Biochemist: The target is a WD40 repeat domain-containing protein from Streptomyces: MVVISPDGTWLATGGDDGRVWIWDAATGRTTATLTGHTGSVTAVAISPDGTQLATVSNDRTVLIWDRSSGDLVTAMRTEGALRALKWTPGGDGLAAGGDLGLYLYDFDPGVQPTS

The starting binder is an antibody Fv: VH: DVQLQESGPSLVKPSQTLSLTCSVTGDSIEFGYWSWIRKFPGNRLEYMGYVNQGDGATYNPSLKSRISITRDTSKNQYYLDLNSVTTEDTATYYCANNNLSYWGQGTLVTVSA VL: DIVLTQSPATLSVTPGNSVSLSCRASQSVDQVLHWYQQKSHESPRLLIKYASQLHSGIPSRFSGSGSGTDFTLSINSVETEDFGMYFCQQTFSTPPTFGGGTKLEIK

The predicted pose of the binder on its target:
Amino acid sequence: MVVISPDGTWLATGGDDGRVWIWDAATGRTTATLTGHTGSVTAVAISPDGTQLATVSNDRTVLIWDRSSGDLVTAMRTEGALRALKWTPGGDGLAAGGDLGLYLYDFDPGVQPTS
Amino acid sequence: DVQLQESGPSLVKPSQTLSLTCSVTGDSIEFGYWSWIRKFPGNRLEYMGYVNQGDGATYNPSLKSRISITRDTSKNQYYLDLNSVTTEDTATYYCANNNLSYWGQGTLVTVSA
Amino acid sequence: DIVLTQSPATLSVTPGNSVSLSCRASQSVDQVLHWYQQKSHESPRLLIKYASQLHSGIPSRFSGSGSGTDFTLSINSVETEDFGMYFCQQTFSTPPTFGGGTKLEIK
């Protein structure tokens, strides 16, 4: 699967080996690889402001990445296989869908690490 | 900040299993990649492998039949087991986080009869 | 495996001068190449990720460039704390591999 950034300057793809590839849209060359999934990446979604990337995998995780650094921001386990992801319009939440239904994840008020 | 600390024996006999522990503070190992790297005499670095949030591990093919990397999230520790060592496994062993931005201090392990 | 060849093996420089260190890959790694510094008796320290992105906390006298097979780490106005070993690493292909290193030493 392929997703295009909001400004059209970069793309993200998820692979069967669990890698997520970031591409420069003008050159078609890889600018980053994100490794964290141990199973096929089944969906990829870019946040509305283009600063974050969400990925879901057959490894039963959802990973959130910072686009500019490529660093893992946070992660969540899922109960079942998920095949669809979409960020809320404000970028503060994520909807995921799969065999067991619809899941909603909230990043700001409901999912804070210790701070 | 994140801190990683290797621990384990500094001397291992040939044919034995080398076992090391990485203790992590300042971050949880529940998610992300947690890696082992080693540095041989003569400054050659080798990426050994990692364990991640699914308890999945990926290993350097050169080690795949001998290496195991596991974790215990309740202790915030992860482990290296390297079986059937020879003198060629003498190296300084490092643990490191996902993007290798934080490394442990390293522990020298000598394999000698 | 992708082989990374670093040159020169040793580079002697007087503090205040600038240097460039080379890393050449046996096949293209696009921009997925990283640089580390290791001083005596210390752990490696990440300097540059993805060929040109300066890691947080690294002085701006360090910079990286290149893509494909040819990469350069530049140190503008070398300081005494910069002496030590420098390694490149690719994470484009499995397994990740490191170069053999360049030793930066005082002239």

Where do they meet?

Structural biologist: Mainly along target strands and loops from R29 to T38 and D59 to R77, plus R19 and W21. All structures and binding effects here are computed, not measured. Numbering runs sequentially along each chain; binder residues carry VH or VL, and unlabelled residues are the target's.

Biochemist: The first candidate has G to L at VH position 32 and Q to R at VL position 53. The originals only graze target L72 and S68, respectively. Quick sanity check: gain, loss, or wash?

Structural biologist: A predicted gain, so this becomes the template, our best design so far. VH L32 packs against W65 and L72, plausibly covering a hydrophobic patch. VL R53 hydrogen-bonds to the R67 and S68 backbones, despite R67's like charge. Neither replacement can take sole credit.

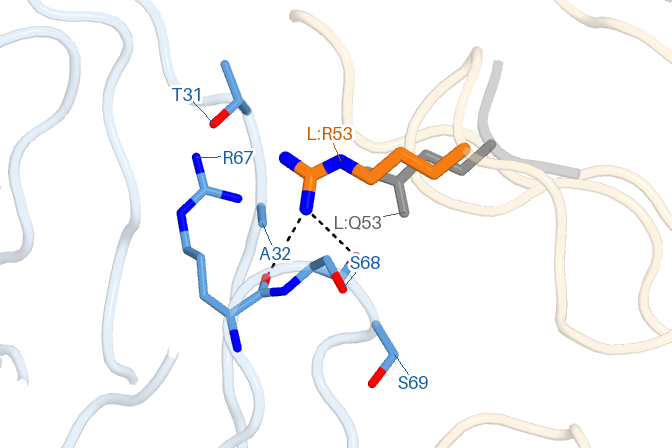
Q to R at VL position 53, old side chain gray and new orange, with target R67, S68 and S69 in blue. Here and below, any dashes link polar atoms that lie close in one sampled model; the description keeps to bonds found in a majority of the models.

Biochemist: Next, D to W at VH position 27 and D to R at VL position 30. The former aspartate skims T114 and S115; the latter salt-bridges R29 and hydrogen-bonds to T30. Keep or toss?

Structural biologist: Toss; predicted binding worsens sharply, with no reliable pose. Facing R29 with another positive charge may be responsible, but the tryptophan could contribute.

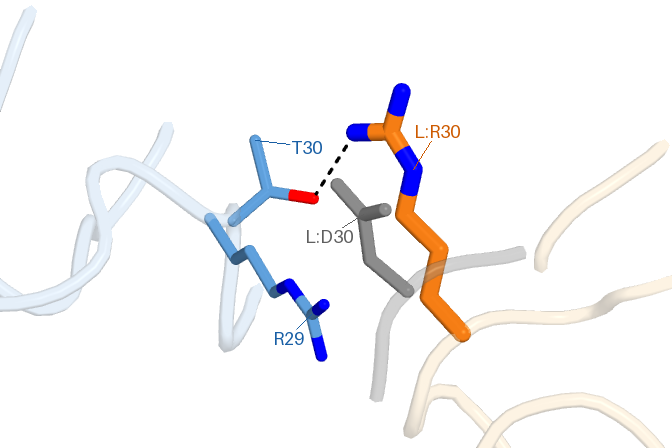
D to R at VL position 30, beside target R29 and T30.

Biochemist: Your verdict on Y to K at VH position 33 with Q to L at VH position 53? The tyrosine rests against T35 and G36, the glutamine against T38. Help, hindrance, or neither?

Structural biologist: A large predicted hindrance. No trustworthy pose emerges, and this pair alone cannot show which replacement matters.

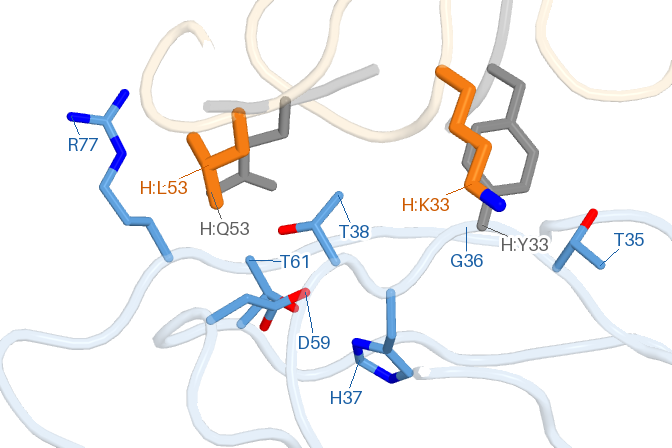
Y to K at VH position 33 and Q to L at VH position 53, near target T35, G36 and T38.

Biochemist: And Y to K at VH position 33 alone, replacing that ring against T35 and G36: gain, loss, or wash?

Structural biologist: A large computed loss, again without a dependable pose. Lysine is sufficient to do the damage, probably because a flexible, charged chain substitutes poorly for a flat ring.

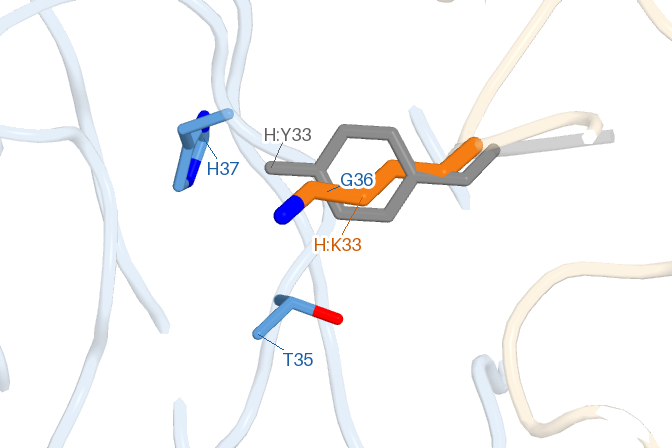
Y to K at VH position 33, beside target T35, G36 and H37.

Biochemist: N to F at VH position 97, where the asparagine has no consistent target contact: keep or toss?

Structural biologist: Toss; modelled binding worsens. Phenylalanine finds no lasting contact either, while others rearrange, with VH L32 losing W65. The bulky ring may disturb neighboring binder loops.

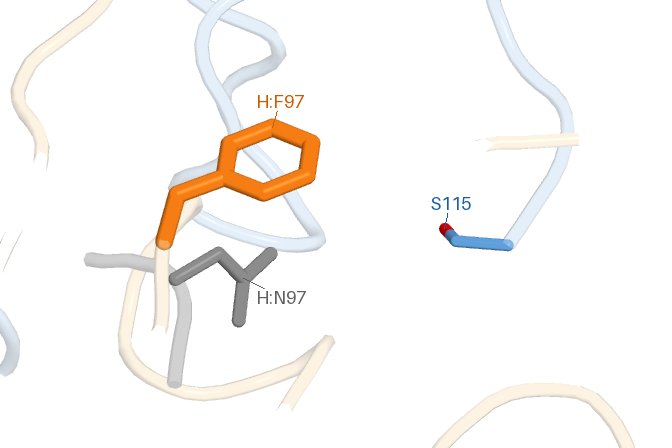
N to F at VH position 97, with target S115.

Biochemist: N to Y at VH position 52, which sits against T38: a help, a hindrance, or neither?

Structural biologist: Neither, really, in the prediction, so the template stays. Tyrosine also rests on T38, and VH L32 loses W65. The larger side chain seems to offer no net advantage.

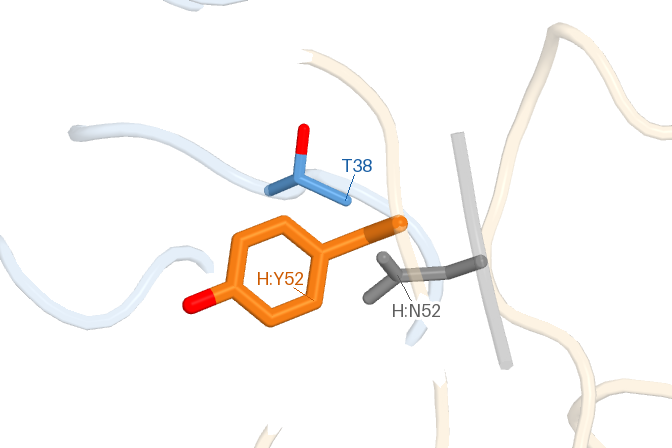
N to Y at VH position 52, beside target T38.

Biochemist: Quick check on V to I at VL position 32, where valine only brushes T30 through T33: gain, loss, or wash?

Structural biologist: A predicted gain, and the new template. Isoleucine packs along that whole stretch. Its extra carbon probably fills a small gap while preserving the branched shape.

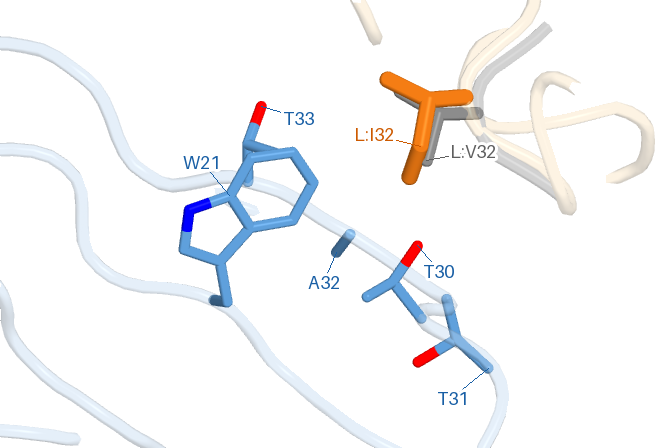
V to I at VL position 32, alongside target T30 through T33.

Biochemist: Y to L at VL position 50? The tyrosine lies against A32 and hydrogen-bonds to the T33 backbone. Keep or toss, binding-wise?

Structural biologist: Toss; expected binding is far worse. Leucine retains A32 but cannot make that hydrogen bond, and VL R53 loses one to the T31 backbone. The ring and hydroxyl likely anchor this loop to the target strand.

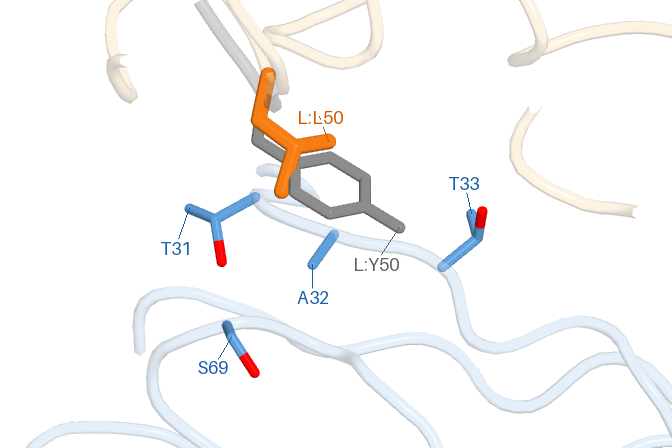
Y to L at VL position 50, near target T31, A32 and T33.

Biochemist: Now Y to W at VH position 33 with N to I at VH position 98. In this template, the tyrosine contacts T35, G36 and T38 and hydrogen-bonds to the H37 backbone; the asparagine bonds to the T35 backbone. Help, hindrance, or neither?

Structural biologist: A hindrance, as modelled. The pose shifts: tryptophan meets G36, L63, W65 and L72, isoleucine merely packs against T35, and VH E30 loses its salt bridge to R77. Extra bulk or the missing backbone bonds could be responsible; the replacements' effects aren't separable.

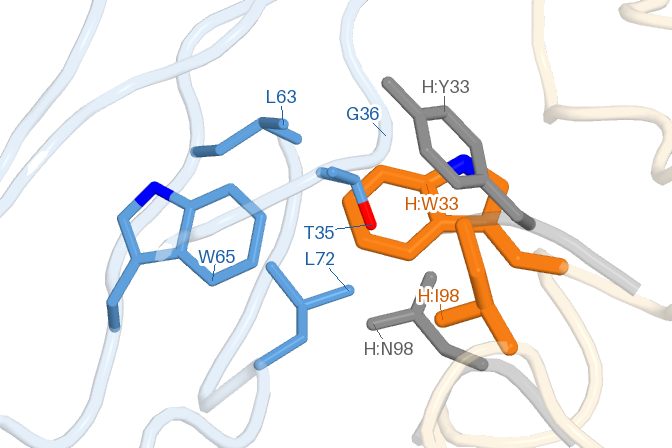
Y to W at VH position 33 and N to I at VH position 98, with the old binder overlaid on the new pose, near target T35, G36 and W65.

Biochemist: L to Q at VH position 32, where leucine currently contacts G36 and L72: gain, loss, or wash?

Structural biologist: A predicted loss. Glutamine hardly reaches L72, and VL K49 loses its bonds to S69 and D71. A polar amide presumably suits this greasy patch less well.

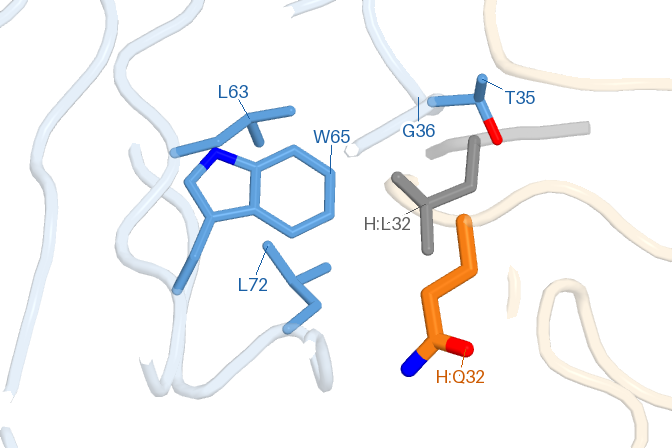
L to Q at VH position 32, near target G36, W65 and L72.

Biochemist: Q to T at VL position 31, which leans on target T31: keep or toss?

Structural biologist: Toss; computed binding weakens. Threonine only skims T30 and T31, probably because it is too short to pack there.

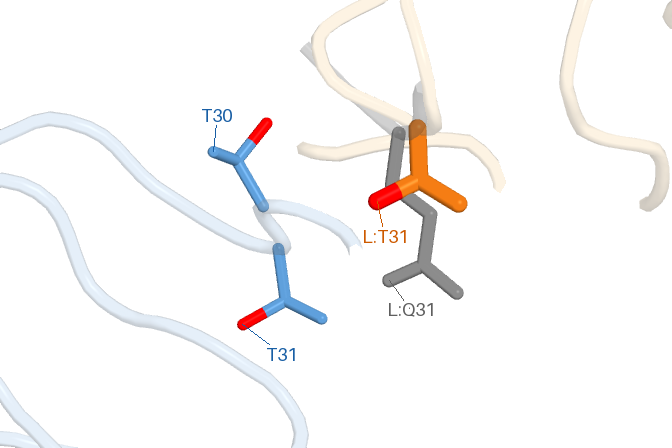
Q to T at VL position 31, beside target T30 and T31.

Biochemist: Your verdict on Y to F at VH position 33, where tyrosine touches T35, G36 and T38 and bonds to the H37 backbone: help, hindrance, or neither?

Structural biologist: A predicted help, and it becomes the template. Phenylalanine keeps T35 and G36, while VH Q53 gains hydrogen bonds to G36, T61 and R77. Dropping the hydroxyl may let the neighboring loop settle better while the ring preserves the main packing.

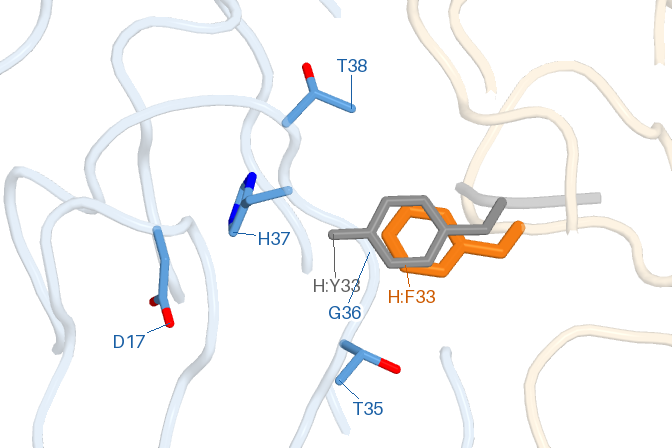
Y to F at VH position 33, alongside target T35 through T38.

Biochemist: F to I at VL position 92? Its ring meets W21, and its backbone hydrogen-bonds to R19. Gain, loss, or wash?

Structural biologist: A modelled loss. Both contacts persist, so they don't explain it. Perhaps an aromatic ring fits against tryptophan better than a branched chain does.

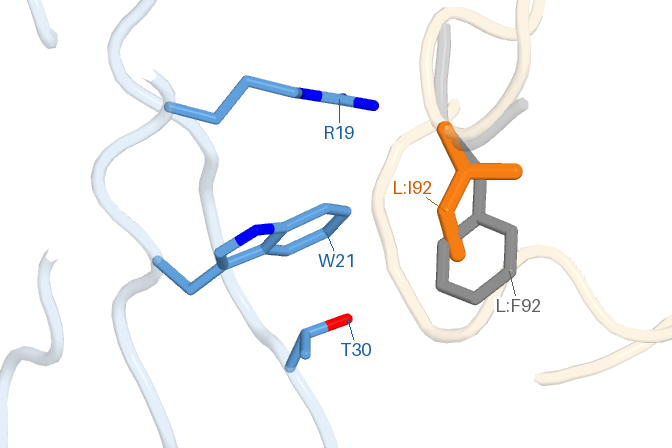
F to I at VL position 92, near target R19 and W21.

Biochemist: Take that same F to I at VL position 92, by W21 and R19, with R to L at VL position 53. The arginine hydrogen-bonds to the T31, R67 and S68 backbones. Keep or toss?

Structural biologist: Toss; predicted binding worsens. Leucine trades those bonds for packing against S69. That may cost something, but the isoleucine is unfavorable by itself, so leucine's share is unclear.

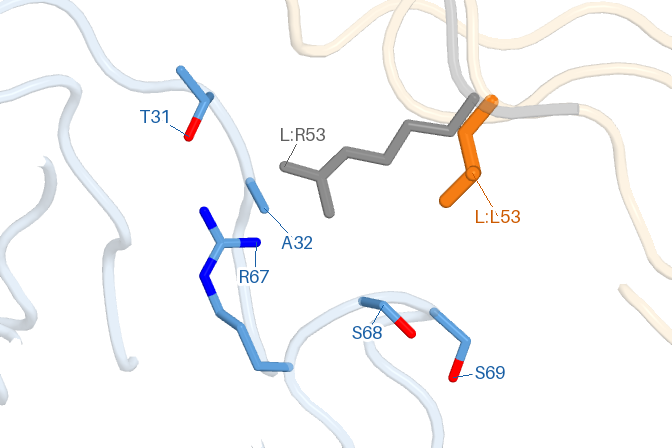
R to L at VL position 53, near target T31, R67, S68 and S69.

Biochemist: Q to E at VL position 31? Glutamine rests on target T31 and shares a backbone-to-backbone hydrogen bond with T30. Help, hindrance, or neither?

Structural biologist: Neither, by the prediction, so the template keeps glutamine. Glutamate preserves both contacts. Considering threonine's result, length seems to matter more here than charge.

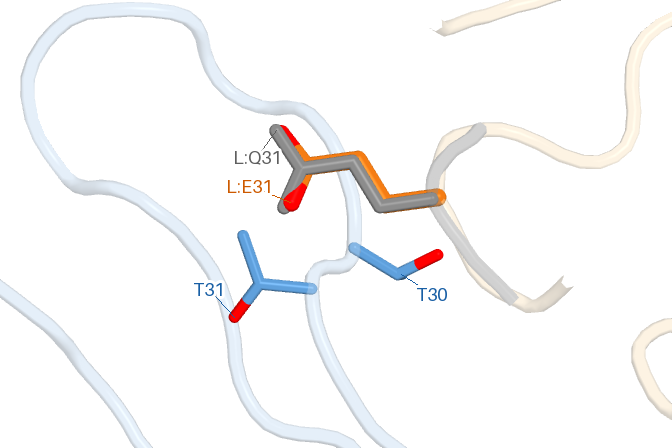
Q to E at VL position 31, beside target T30 and T31.

Biochemist: Which candidate is best overall?

Structural biologist: The one carrying VH L32, VH F33, VL I32 and VL R53. It has a confidently modelled interface and is predicted to bind far better than the start: VH: DVQLQESGPSLVKPSQTLSLTCSVTGDSIEFLFWSWIRKFPGNRLEYMGYVNQGDGATYNPSLKSRISITRDTSKNQYYLDLNSVTTEDTATYYCANNNLSYWGQGTLVTVSA VL: DIVLTQSPATLSVTPGNSVSLSCRASQSVDQILHWYQQKSHESPRLLIKYASRLHSGIPSRFSGSGSGTDFTLSINSVETEDFGMYFCQQTFSTPPTFGGGTKLEIK

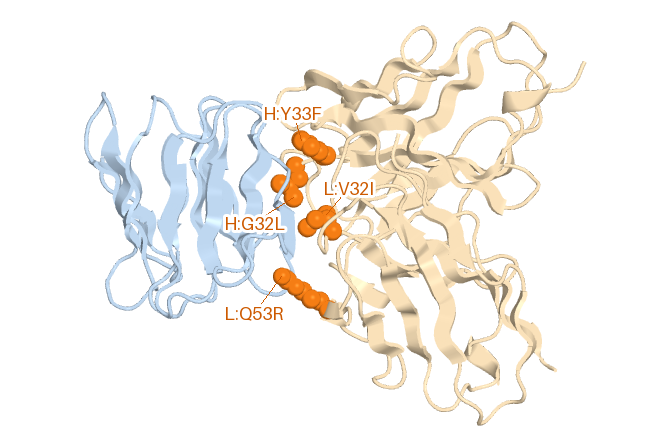
The final complex, target pale blue and binder pale orange, with side chains that differ from the start as orange spheres.

Biochemist: So what does this target want from a binder?

Structural biologist: The predictions favor closely fitted hydrophobic side chains: VH L32 against W65 and L72, VH F33 over T35 and G36, VL I32 along T30 through T33, and VL F92 against W21. They also favor VL Y50 bonding to the target backbone, and glutamine or glutamate at VL position 31. The polar contacts of VL D30, VL R53 and VH N98 look useful, though none is changed in isolation.

They disfavor lysine at VH position 33 and leucine at VL position 50 most clearly, followed by glutamine at VH position 32, phenylalanine at VH position 97, threonine at VL position 31 and isoleucine at VL position 92.